Mutating an antibody Fv against a Pseudoalteromonas PPC domain

The surface this antibody covers is a patch of strands and loops on a PPC domain-containing protein from Pseudoalteromonas. It offers exposed histidines, hydrophobic side chains, backbone groups and a pair of aspartates. All structures and effects described here come from computational prediction, not from measurement.

Target: MVEAYSAINNVYLTGSFEPAGALEPINRVEDNISVNTGDWQRFEQRLAAGYASLNVAISGGSGDADLYLNFGAHLQIHNLCVGHINGNTESCTVSATQAGIWHIDVKGYHNASGIRLTINAQ

Starting Fv: VH: QVQLVQSGAEVKKPGASVKVSCKVSGYTFDNYFIHWVRQAPGKGLEWMGGFKRLIRYAIYAQKFQGRVTMTEDTSTDTAYMELSSLRSEDTAVYYCATPTEEAEYSFVLDPWGRGTLVTVSS VL: QSALTQPPSASGSPGQSVTISCTGTSSDIGRLKVVSWYQQHPGKAPKLMIYEVSKRPSGVPDRFSGSKSGNTASLTVSGLQAEDEADYYCSSVDSSTNGAVFGTGTKVTVL

Backbone model:
Amino acid sequence: MVEAYSAINNVYLTGSFEPAGALEPINRVEDNISVNTGDWQRFEQRLAAGYASLNVAISGGSGDADLYLNFGAHLQIHNLCVGHINGNTESCTVSATQAGIWHIDVKGYHNASGIRLTINAQ
Amino acid sequence: QVQLVQSGAEVKKPGASVKVSCKVSGYTFDNYFIHWVRQAPGKGLEWMGGFKRLIRYAIYAQKFQGRVTMTEDTSTDTAYMELSSLRSEDTAVYYCATPTEEAEYSFVLDPWGRGTLVTVSS
Amino acid sequence: QSALTQPPSASGSPGQSVTISCTGTSSDIGRLKVVSWYQQHPGKAPKLMIYEVSKRPSGVPDRFSGSKSGNTASLTVSGLQAEDEADYYCSSVDSSTNGAVFGTGTKVTVL
């Protein structure tokens, strides 16, 4: 099954995959993340050129974890978005992404467990 | 030891544009956020936006969306803020600032540049 | 994006304490751990005094302290000195824009 776009306006996703030239959406889930106070769980996501956005989010579980999103080296953690809300519900969206390695880091502000991380690029 | 050197004062007419520069030295790595904050005479601080170096990712305050552009020249470690369609209300001191290396968040600003006075008058 | 609300002024005699409030909403103060305070003397750039609600950067004396309760953050300057006469701004994050928001500013006068 391949669903054609109209030349301009008709976008439809189906059970078959477009053969070439189109970026695949990224819809990644990491479940059951645990992190102790002061510790880190670190994730990487490679993006090809051309994604319009990257959204990363954590949710669920117990405790209090914070979310950081960075591109390039891990030399210092200066986040592109705020992930310091009490509890484990955090979201980060970056428009105008760049090809390369994106770093998604979850830090325990207090002991936290059972967290879901989602990473979506489109 | 981080130093921010801003360009000198500007006098502009309504409808013109201004481009303020901010040269950064002494930061321990190169993938960091630069913020722009302005202050009208006798008024408070107003965040205009931020620009993450190397990935060239900008977040603009909604008030300035469409009039502000933040860029960089990586060969000279210089950031730029350009504000177009100037009005008398844009008369202000324009600061650049970098995140402190003591914190993990890009919104904790230390140090700040000395400021660049932009005066918009006929 | 509303500015965070601060009293326009506060005053105290040398050696006393002053406390400056910074009131926002649950989305910019109440649920966030990212509150900063800046000191600004006339004609100078702001200087970071407190970050992450209550942490002091290197070189800031411990008579500056920060706290938060509900939707209100507070800066306390104890042992007030003449050099503490300045404007003070709180700052947090605006969750709708993922950017900074500043308070309206408080002029502290040392009597």
């Amino acid at each position: 099954m391949v669903e054609a776009y109209s030349a301009i306006n008709n976008v439809y996703l189906t059970g078959s995959f477009e053969p070439a030239g189109a970026l695949e959406p990224i819809n990644r889930v990491e479940d059951n993340i645990s992190v102790n106070t002061g510790d880190w769980q670190r994730f990487e996501q490679r993006l090809a050129a051309g994604y319009a956005s990257l959204n990363v989010a954590i949710s669920g579980g117990s405790g209090d974890a914070d979310l950081y999103l960075n591109f390039g080296a891990h030399l210092q953690i200066h986040n592109l978005c705020v992930g310091h809300i009490n509890g484990n519900t955090e979201s980060c969206t970056v428009s105008a992404t760049q090809a390369g390695i994106w770093h998604i880091d979850v830090k325990g502000y207090h002991n936290a467990s059972g967290i879901r991380l989602t990473i979506n690029a489109q | 030891q981080v130093q921010l050197v801003q360009s000198g004062a500007e006098v502009k007419k309504p409808g013109a544009s201004v481009k303020v520069s901010c040269k950064v030295s002494g930061y321990t790595f190169d993938n960091y956020f630069i913020h722009w904050v302005r202050q009208a005479p006798g008024k408070g601080l107003e965040w205009m936006g931020g620009f993450k170096r190397l990935i060239r990712y900008a977040i603009y305050a909604q008030k300035f969306q469409g009039r502000v552009t933040m860029t960089e020249d990586t060969s000279t470690d210089t950031a730029y803020m350009e504000l177009s369609s100037l009005r008398s209300e844009d008369t202000a001191v324009y600061y650049c600032a970098t995140p402190t290396e003591e914190a993990e968040y890009s919104f904790v600003l230390d140090p700040w540049g000395r400021g660049t006075l932009v005066t918009v008058s006929s | 994006q509303s500015a965070l609300t601060q009293p326009p002024s506060a005053s105290g005699s040398p050696g006393q304490s002053v406390t400056i409030s910074c009131t926002g909403t649950s989305s910019d103060i109440g649920r966030l751990k990212v509150v900063s305070w800046y000191q600004q003397h006339p004609g100078k750039a702001p200087k970071l005094m407190i970050y992450e609600v209550s942490k002091r950067p290197s070189g800031v004396p411990d008579r500056f302290s920060g706290s938060k309760s509900g939707n209100t953050a507070s800066l306390t300057v104890s042992g007030l000195q003449a050099e503490d006469e300045a404007d003070y701004y709180c700052s947090s994050v605006d969750s709708s824009t993922n950017g900074a928001v500043f308070g309206t500013g408080t002029k502290v006068t040392v009597l």

Numbering is sequential along each chain. Antibody residues are marked VH or VL, and unmarked residues belong to the target. Each variant is built on and compared with the template, the best design so far.

The first variant carries VH Tyr32→Lys, replacing a ring that just grazes His78. It is predicted to bind more loosely than the template. No reliable pose emerges, and so small an original contact does not explain the loss.

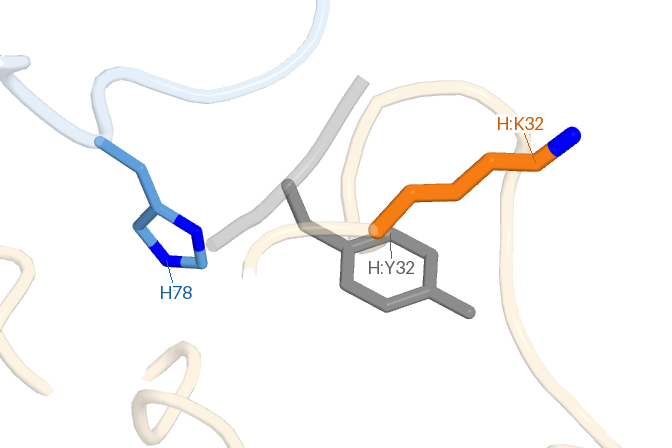
VH Tyr32→Lys near His78, with the variant laid onto the template's pose, the old side chain gray, the new one orange and target residues blue. Dashes in these pictures mark polar contacts in a single prediction; only those that persist from model to model count as bonds in the text.

VL Lys33→Gly and VL Val93→Trp come together. The lysine forms salt bridges with Asp64 and Asp66 and rests against His84 and Tyr109; the valine has no steady contact. This variant is expected to bind less avidly, and its placement is uncertain. Losing the charge pairing is a plausible cause, though the bulky tryptophan may contribute.

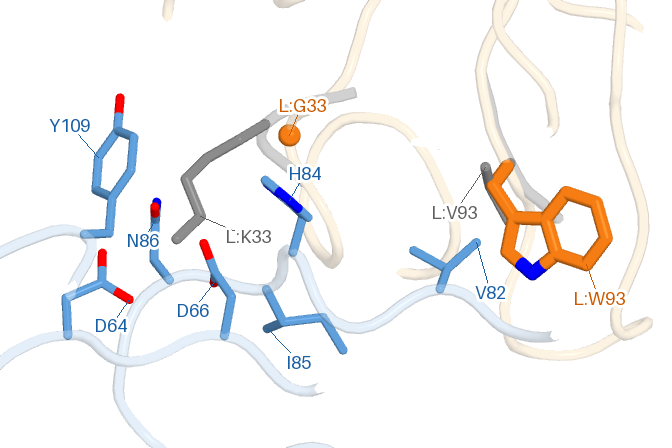
VL Lys33→Gly and VL Val93→Trp laid onto the template's pose, with Asp64, Asp66, Val82, His84 and Tyr109.

VL Ile29→His alters a CDR-L1 residue with no consistent hold on the target. The predicted effect is favorable, and this variant becomes the template. The histidine only brushes Asn86, while VL Lys33 now packs against Asp66, so the benefit may come indirectly from how the loop sits.

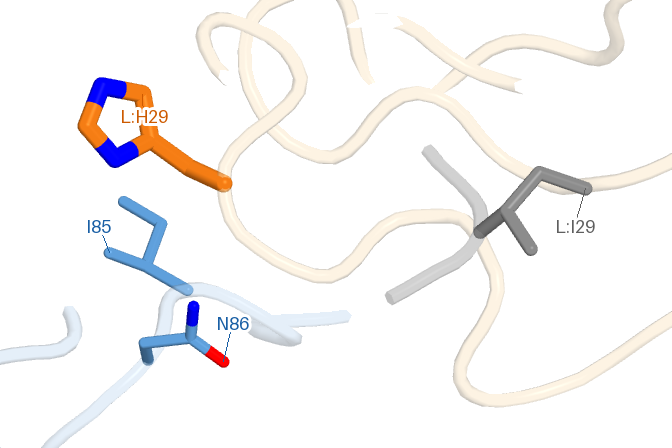
VL Ile29→His beside Ile85 and Asn86, with the earlier binder laid onto the new pose.

Next comes VL Ser95→His, where the serine hydrogen-bonds to the His84 backbone and touches Ile85. Modelled binding is about as tight as before, and the template stays. The histidine lies against His84 and Ile85, perhaps making up in packing for the lost bond.

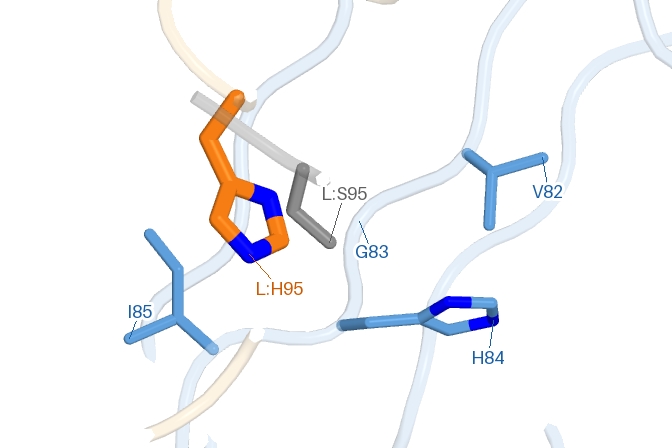
VL Ser95→His with Val82, Gly83, His84 and Ile85.

VH Tyr57→Leu is paired with VL Asn98→Phe. The tyrosine rests on Val94, and the asparagine hydrogen-bonds to the backbone of Leu80 and Val82 while touching Cys81. The pair is predicted to lower affinity, and the model finds no dependable pose. Phenylalanine cannot make the amide's hydrogen bonds, a likely cost, but neither mutation is isolated.

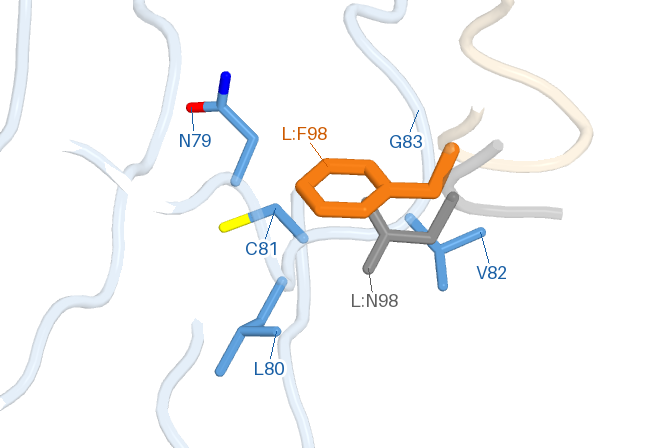
VL Asn98→Phe beside Leu80, Cys81 and Val82.

VL Val34→His replaces a small side chain lying against His84. The computed effect is strongly favorable, and the mutation joins the template. The imidazole hydrogen-bonds to Asp66 and packs against both His84 and Tyr109, while the VL Lys33 backbone gains a bond to Tyr109. A polar ring probably suits this acidic, aromatic spot because it can stack and donate a hydrogen bond at once.

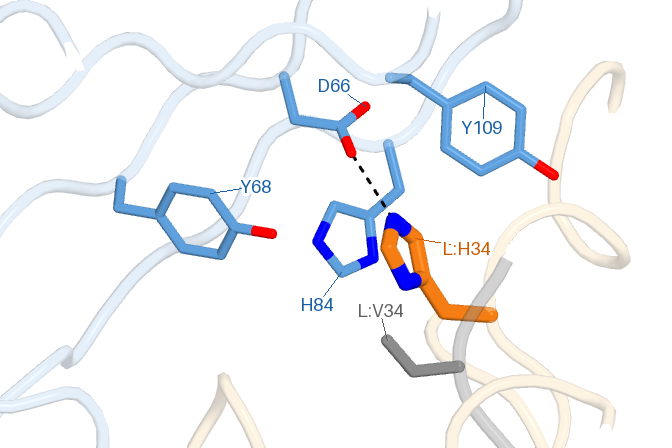
VL Val34→His among Asp66, Tyr68, His84 and Tyr109.

VL His34→Ser removes that ring, and VL Ser95→Trp replaces a serine now bonded to the backbone of Val82 and His84. The result is predicted to be a much looser binder. The new serine scarcely reaches His84 and leaves Asp66 and Tyr109 behind. The tryptophan covers Val82, His84 and Ile85 but makes no hydrogen bonds there. Losing the imidazole probably matters, although the blame may be shared.

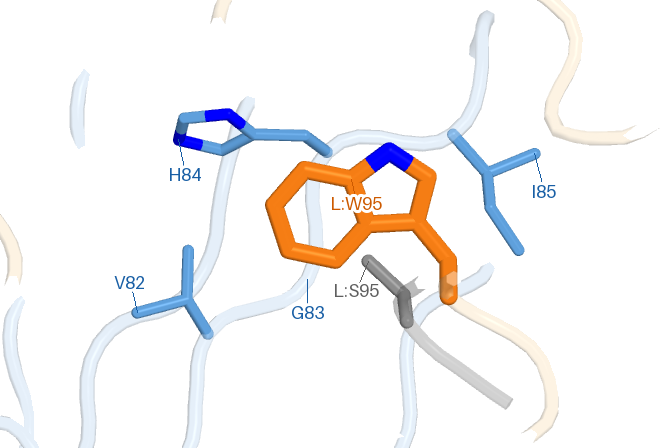
VL Ser95→Trp with Val82, His84 and Ile85.

VH Tyr27→His changes a residue that meets His78 in the starting design but has no steady contact in the current template. The variant is expected to bind much as before and is set aside. The histidine also stays disengaged, consistent with a peripheral position.

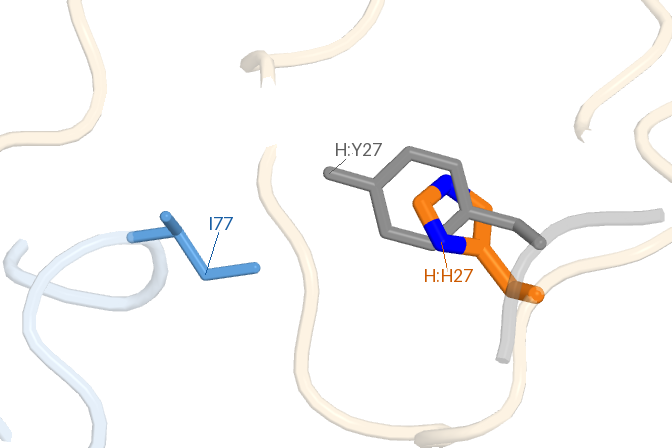
VH Tyr27→His near Ile77.

VL His34→Leu and VL Asn98→Tyr replace the residue bonded to Asp66 and the one bonded to the Leu80 and Val82 backbone. The predicted effect is strongly unfavorable. Leucine keeps only the His84 contact. Tyrosine reaches along Cys81, Cys92 and Thr93, bonding to the Thr93 backbone instead. The new contacts apparently cannot repay the original polar ones.

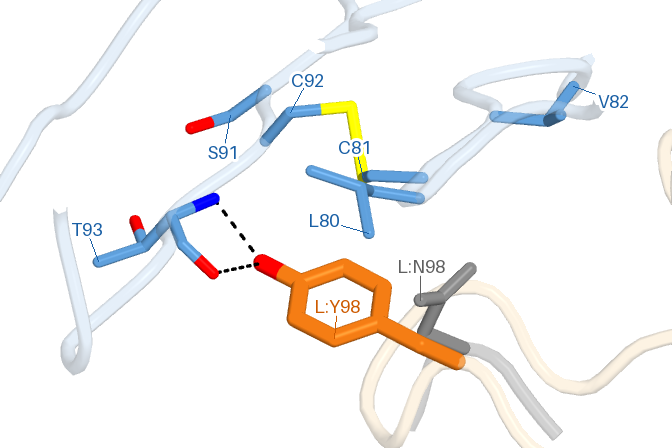
VL Asn98→Tyr with Leu80, Cys81, Val82, Cys92 and Thr93.

Another variant combines VH Tyr27→Phe, at the disengaged position, with VL Val93→Phe, where the valine now touches Val82. Its modelled affinity roughly matches the template's, so neither is kept. The rings meet His78 and Val82 respectively, but VL Asn98 loses its hold on Cys81 and Val82. Gains and losses may cancel.

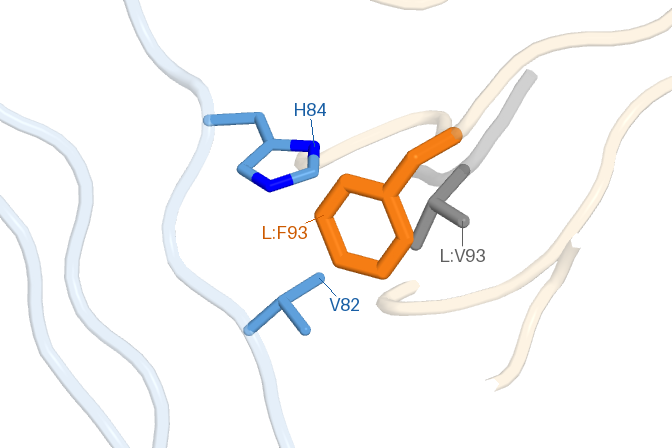
VL Val93→Phe beside Val82 and His84.

VH Pro99→Asp and VH Phe107→Arg alter CDR-H3 residues that lack steady contacts in the template. The variant is predicted to bind far more avidly, and both mutations are carried forward. The aspartate hydrogen-bonds to the side chain and backbone of His78, and the arginine to the backbone of Asn79 and Leu80. Polar groups seem to satisfy this stretch as the nonpolar originals could not, though their separate contributions are unknown.

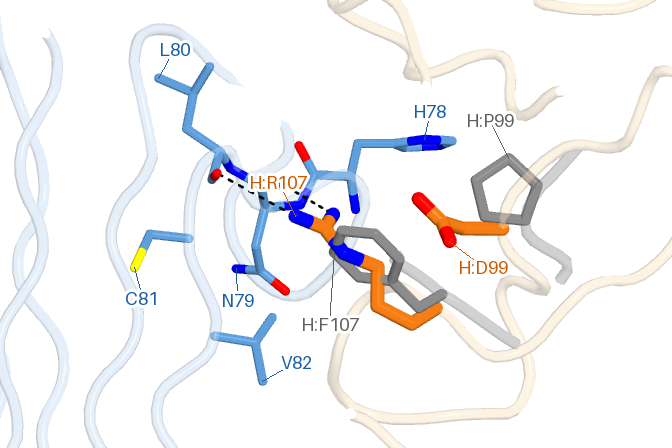
VH Pro99→Asp and VH Phe107→Arg with His78, Asn79 and Leu80.

VH Tyr105→Lys is tested with VL Val93→Trp. The tyrosine lies against Tyr68 and His84, and the valine against Val82 and His84. The computed effect is strongly unfavorable. The lysine finds many partners, including Gln76, Asn79 and a salt bridge to the target's Asp105, but it approaches the like-charged Arg42. Both new residues lose contact with His84. That loss and the repulsion may outweigh the added bonds.

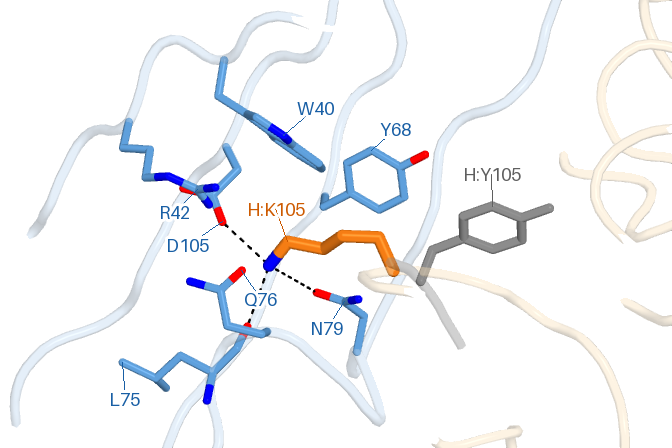
VH Tyr105→Lys with the target's Trp40, Arg42, Tyr68, Gln76, Asn79 and Asp105.

In VH Tyr57→Met, the outgoing ring covers Leu80, Val94 and Ala96 and bonds to the backbone of the target's Ser95. Predicted binding is about as tight as the template's, which is retained. Methionine preserves the Leu80 and Val94 contacts, suggesting that hydrophobic cover matters more here than the hydroxyl.

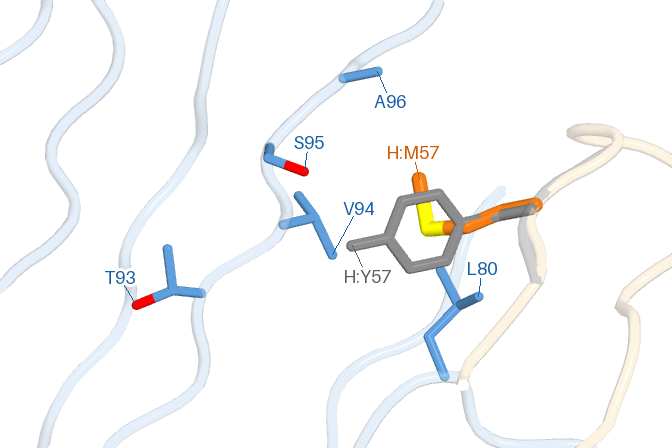
VH Tyr57→Met beside the target's Leu80, Val94, Ser95 and Ala96.

VH Tyr105→Asp removes the ring on Tyr68 and His84, while VL His29→Ile reverts a residue whose backbone now bonds to that of Asn86. This variant is expected to bind less avidly. The aspartate hydrogen-bonds to Tyr68 and His84, but the isoleucine loses Asn86, and VH Asp99 loses its bond to the His78 side chain. Undoing the earlier gain could explain the decline, so the aspartate's own effect is unclear.

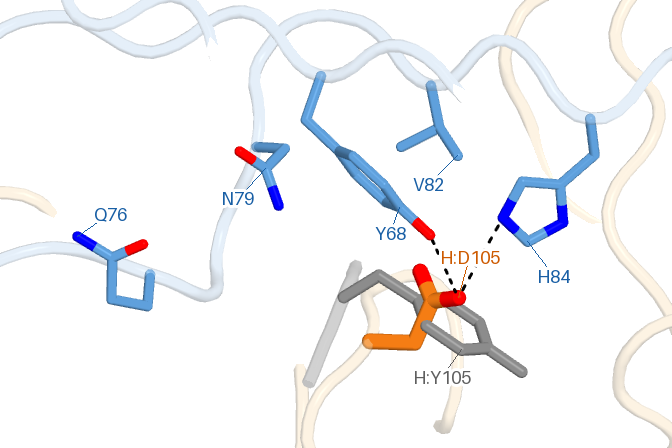
VH Tyr105→Asp with Tyr68, Asn79 and His84.

VH Asp99→Asn and VH Arg107→Lys are conservative changes to the residues gripping His78, Asn79 and Leu80. Their predicted effect is unfavorable, and the template stands. Asparagine still bonds to His78 and reaches the Ile77 backbone, whereas lysine makes no steady contact. The broad guanidinium group may be needed to span neighboring backbone carbonyls, though the lost negative charge could also count.

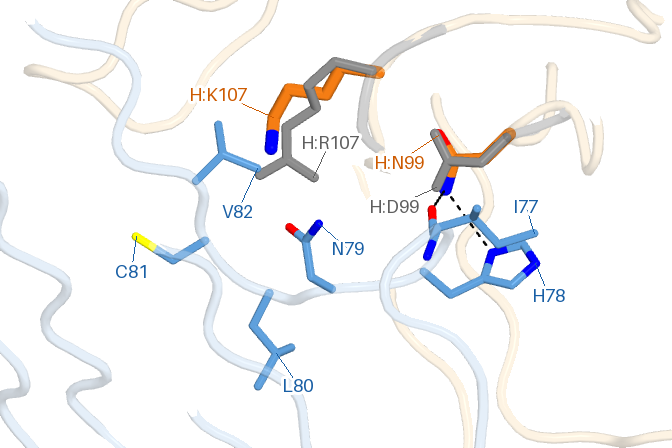
VH Asp99→Asn and VH Arg107→Lys with Ile77, His78, Asn79 and Leu80.

VH Phe29→Trp enlarges a ring resting on His78. The modelled binder is about as tight as the template and is not adopted. The tryptophan has no steady contact, implying that the original packing contributes little.

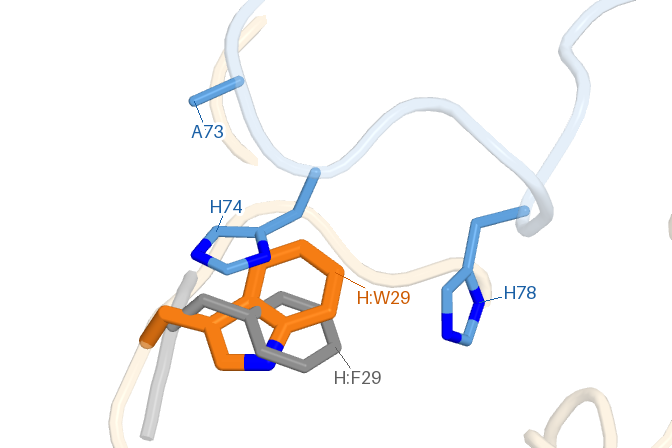
VH Phe29→Trp near Ala73, His74 and His78.

The best design overall carries VH Pro99→Asp, VH Phe107→Arg, VL Ile29→His and VL Val34→His. It has a confidently modelled interface and is predicted to bind far better than the starting Fv.

Final Fv: VH: QVQLVQSGAEVKKPGASVKVSCKVSGYTFDNYFIHWVRQAPGKGLEWMGGFKRLIRYAIYAQKFQGRVTMTEDTSTDTAYMELSSLRSEDTAVYYCATDTEEAEYSRVLDPWGRGTLVTVSS VL: QSALTQPPSASGSPGQSVTISCTGTSSDHGRLKHVSWYQQHPGKAPKLMIYEVSKRPSGVPDRFSGSKSGNTASLTVSGLQAEDEADYYCSSVDSSTNGAVFGTGTKVTVL

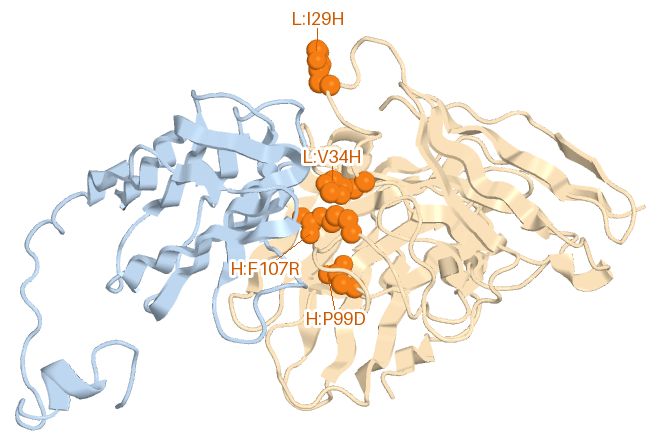
The final complex, with the target pale blue, the binder pale orange and side chains that differ from the start as orange spheres.

The predictions favor a binder that grips two regions with well-placed polar groups. Along His78 to Val82, they favor aspartate at VH 99 together with arginine at VH 107, and the backbone-bonding amide of VL Asn98. Around Asp64, Asp66, His84 and Tyr109, they favor a positive charge at VL 33 and a hydrogen-bonding imidazole at VL 34, supported by histidine at VL 29 and tyrosine at VH 105. Over Leu80 and Val94, either tyrosine or methionine serves at VH 57, while VH 27 and VH 29 tolerate the other rings tried.

The predictions argue against lysine at VH 32. With less certainty, because these mutations come in pairs, they also discourage glycine at VL 33, serine or leucine at VL 34, aromatic rings at VL 98, tryptophan at VL 93, and a positive charge at VH 105 near Arg42. Extra contacts alone do not ensure a predicted gain, especially when they replace existing hydrogen bonds.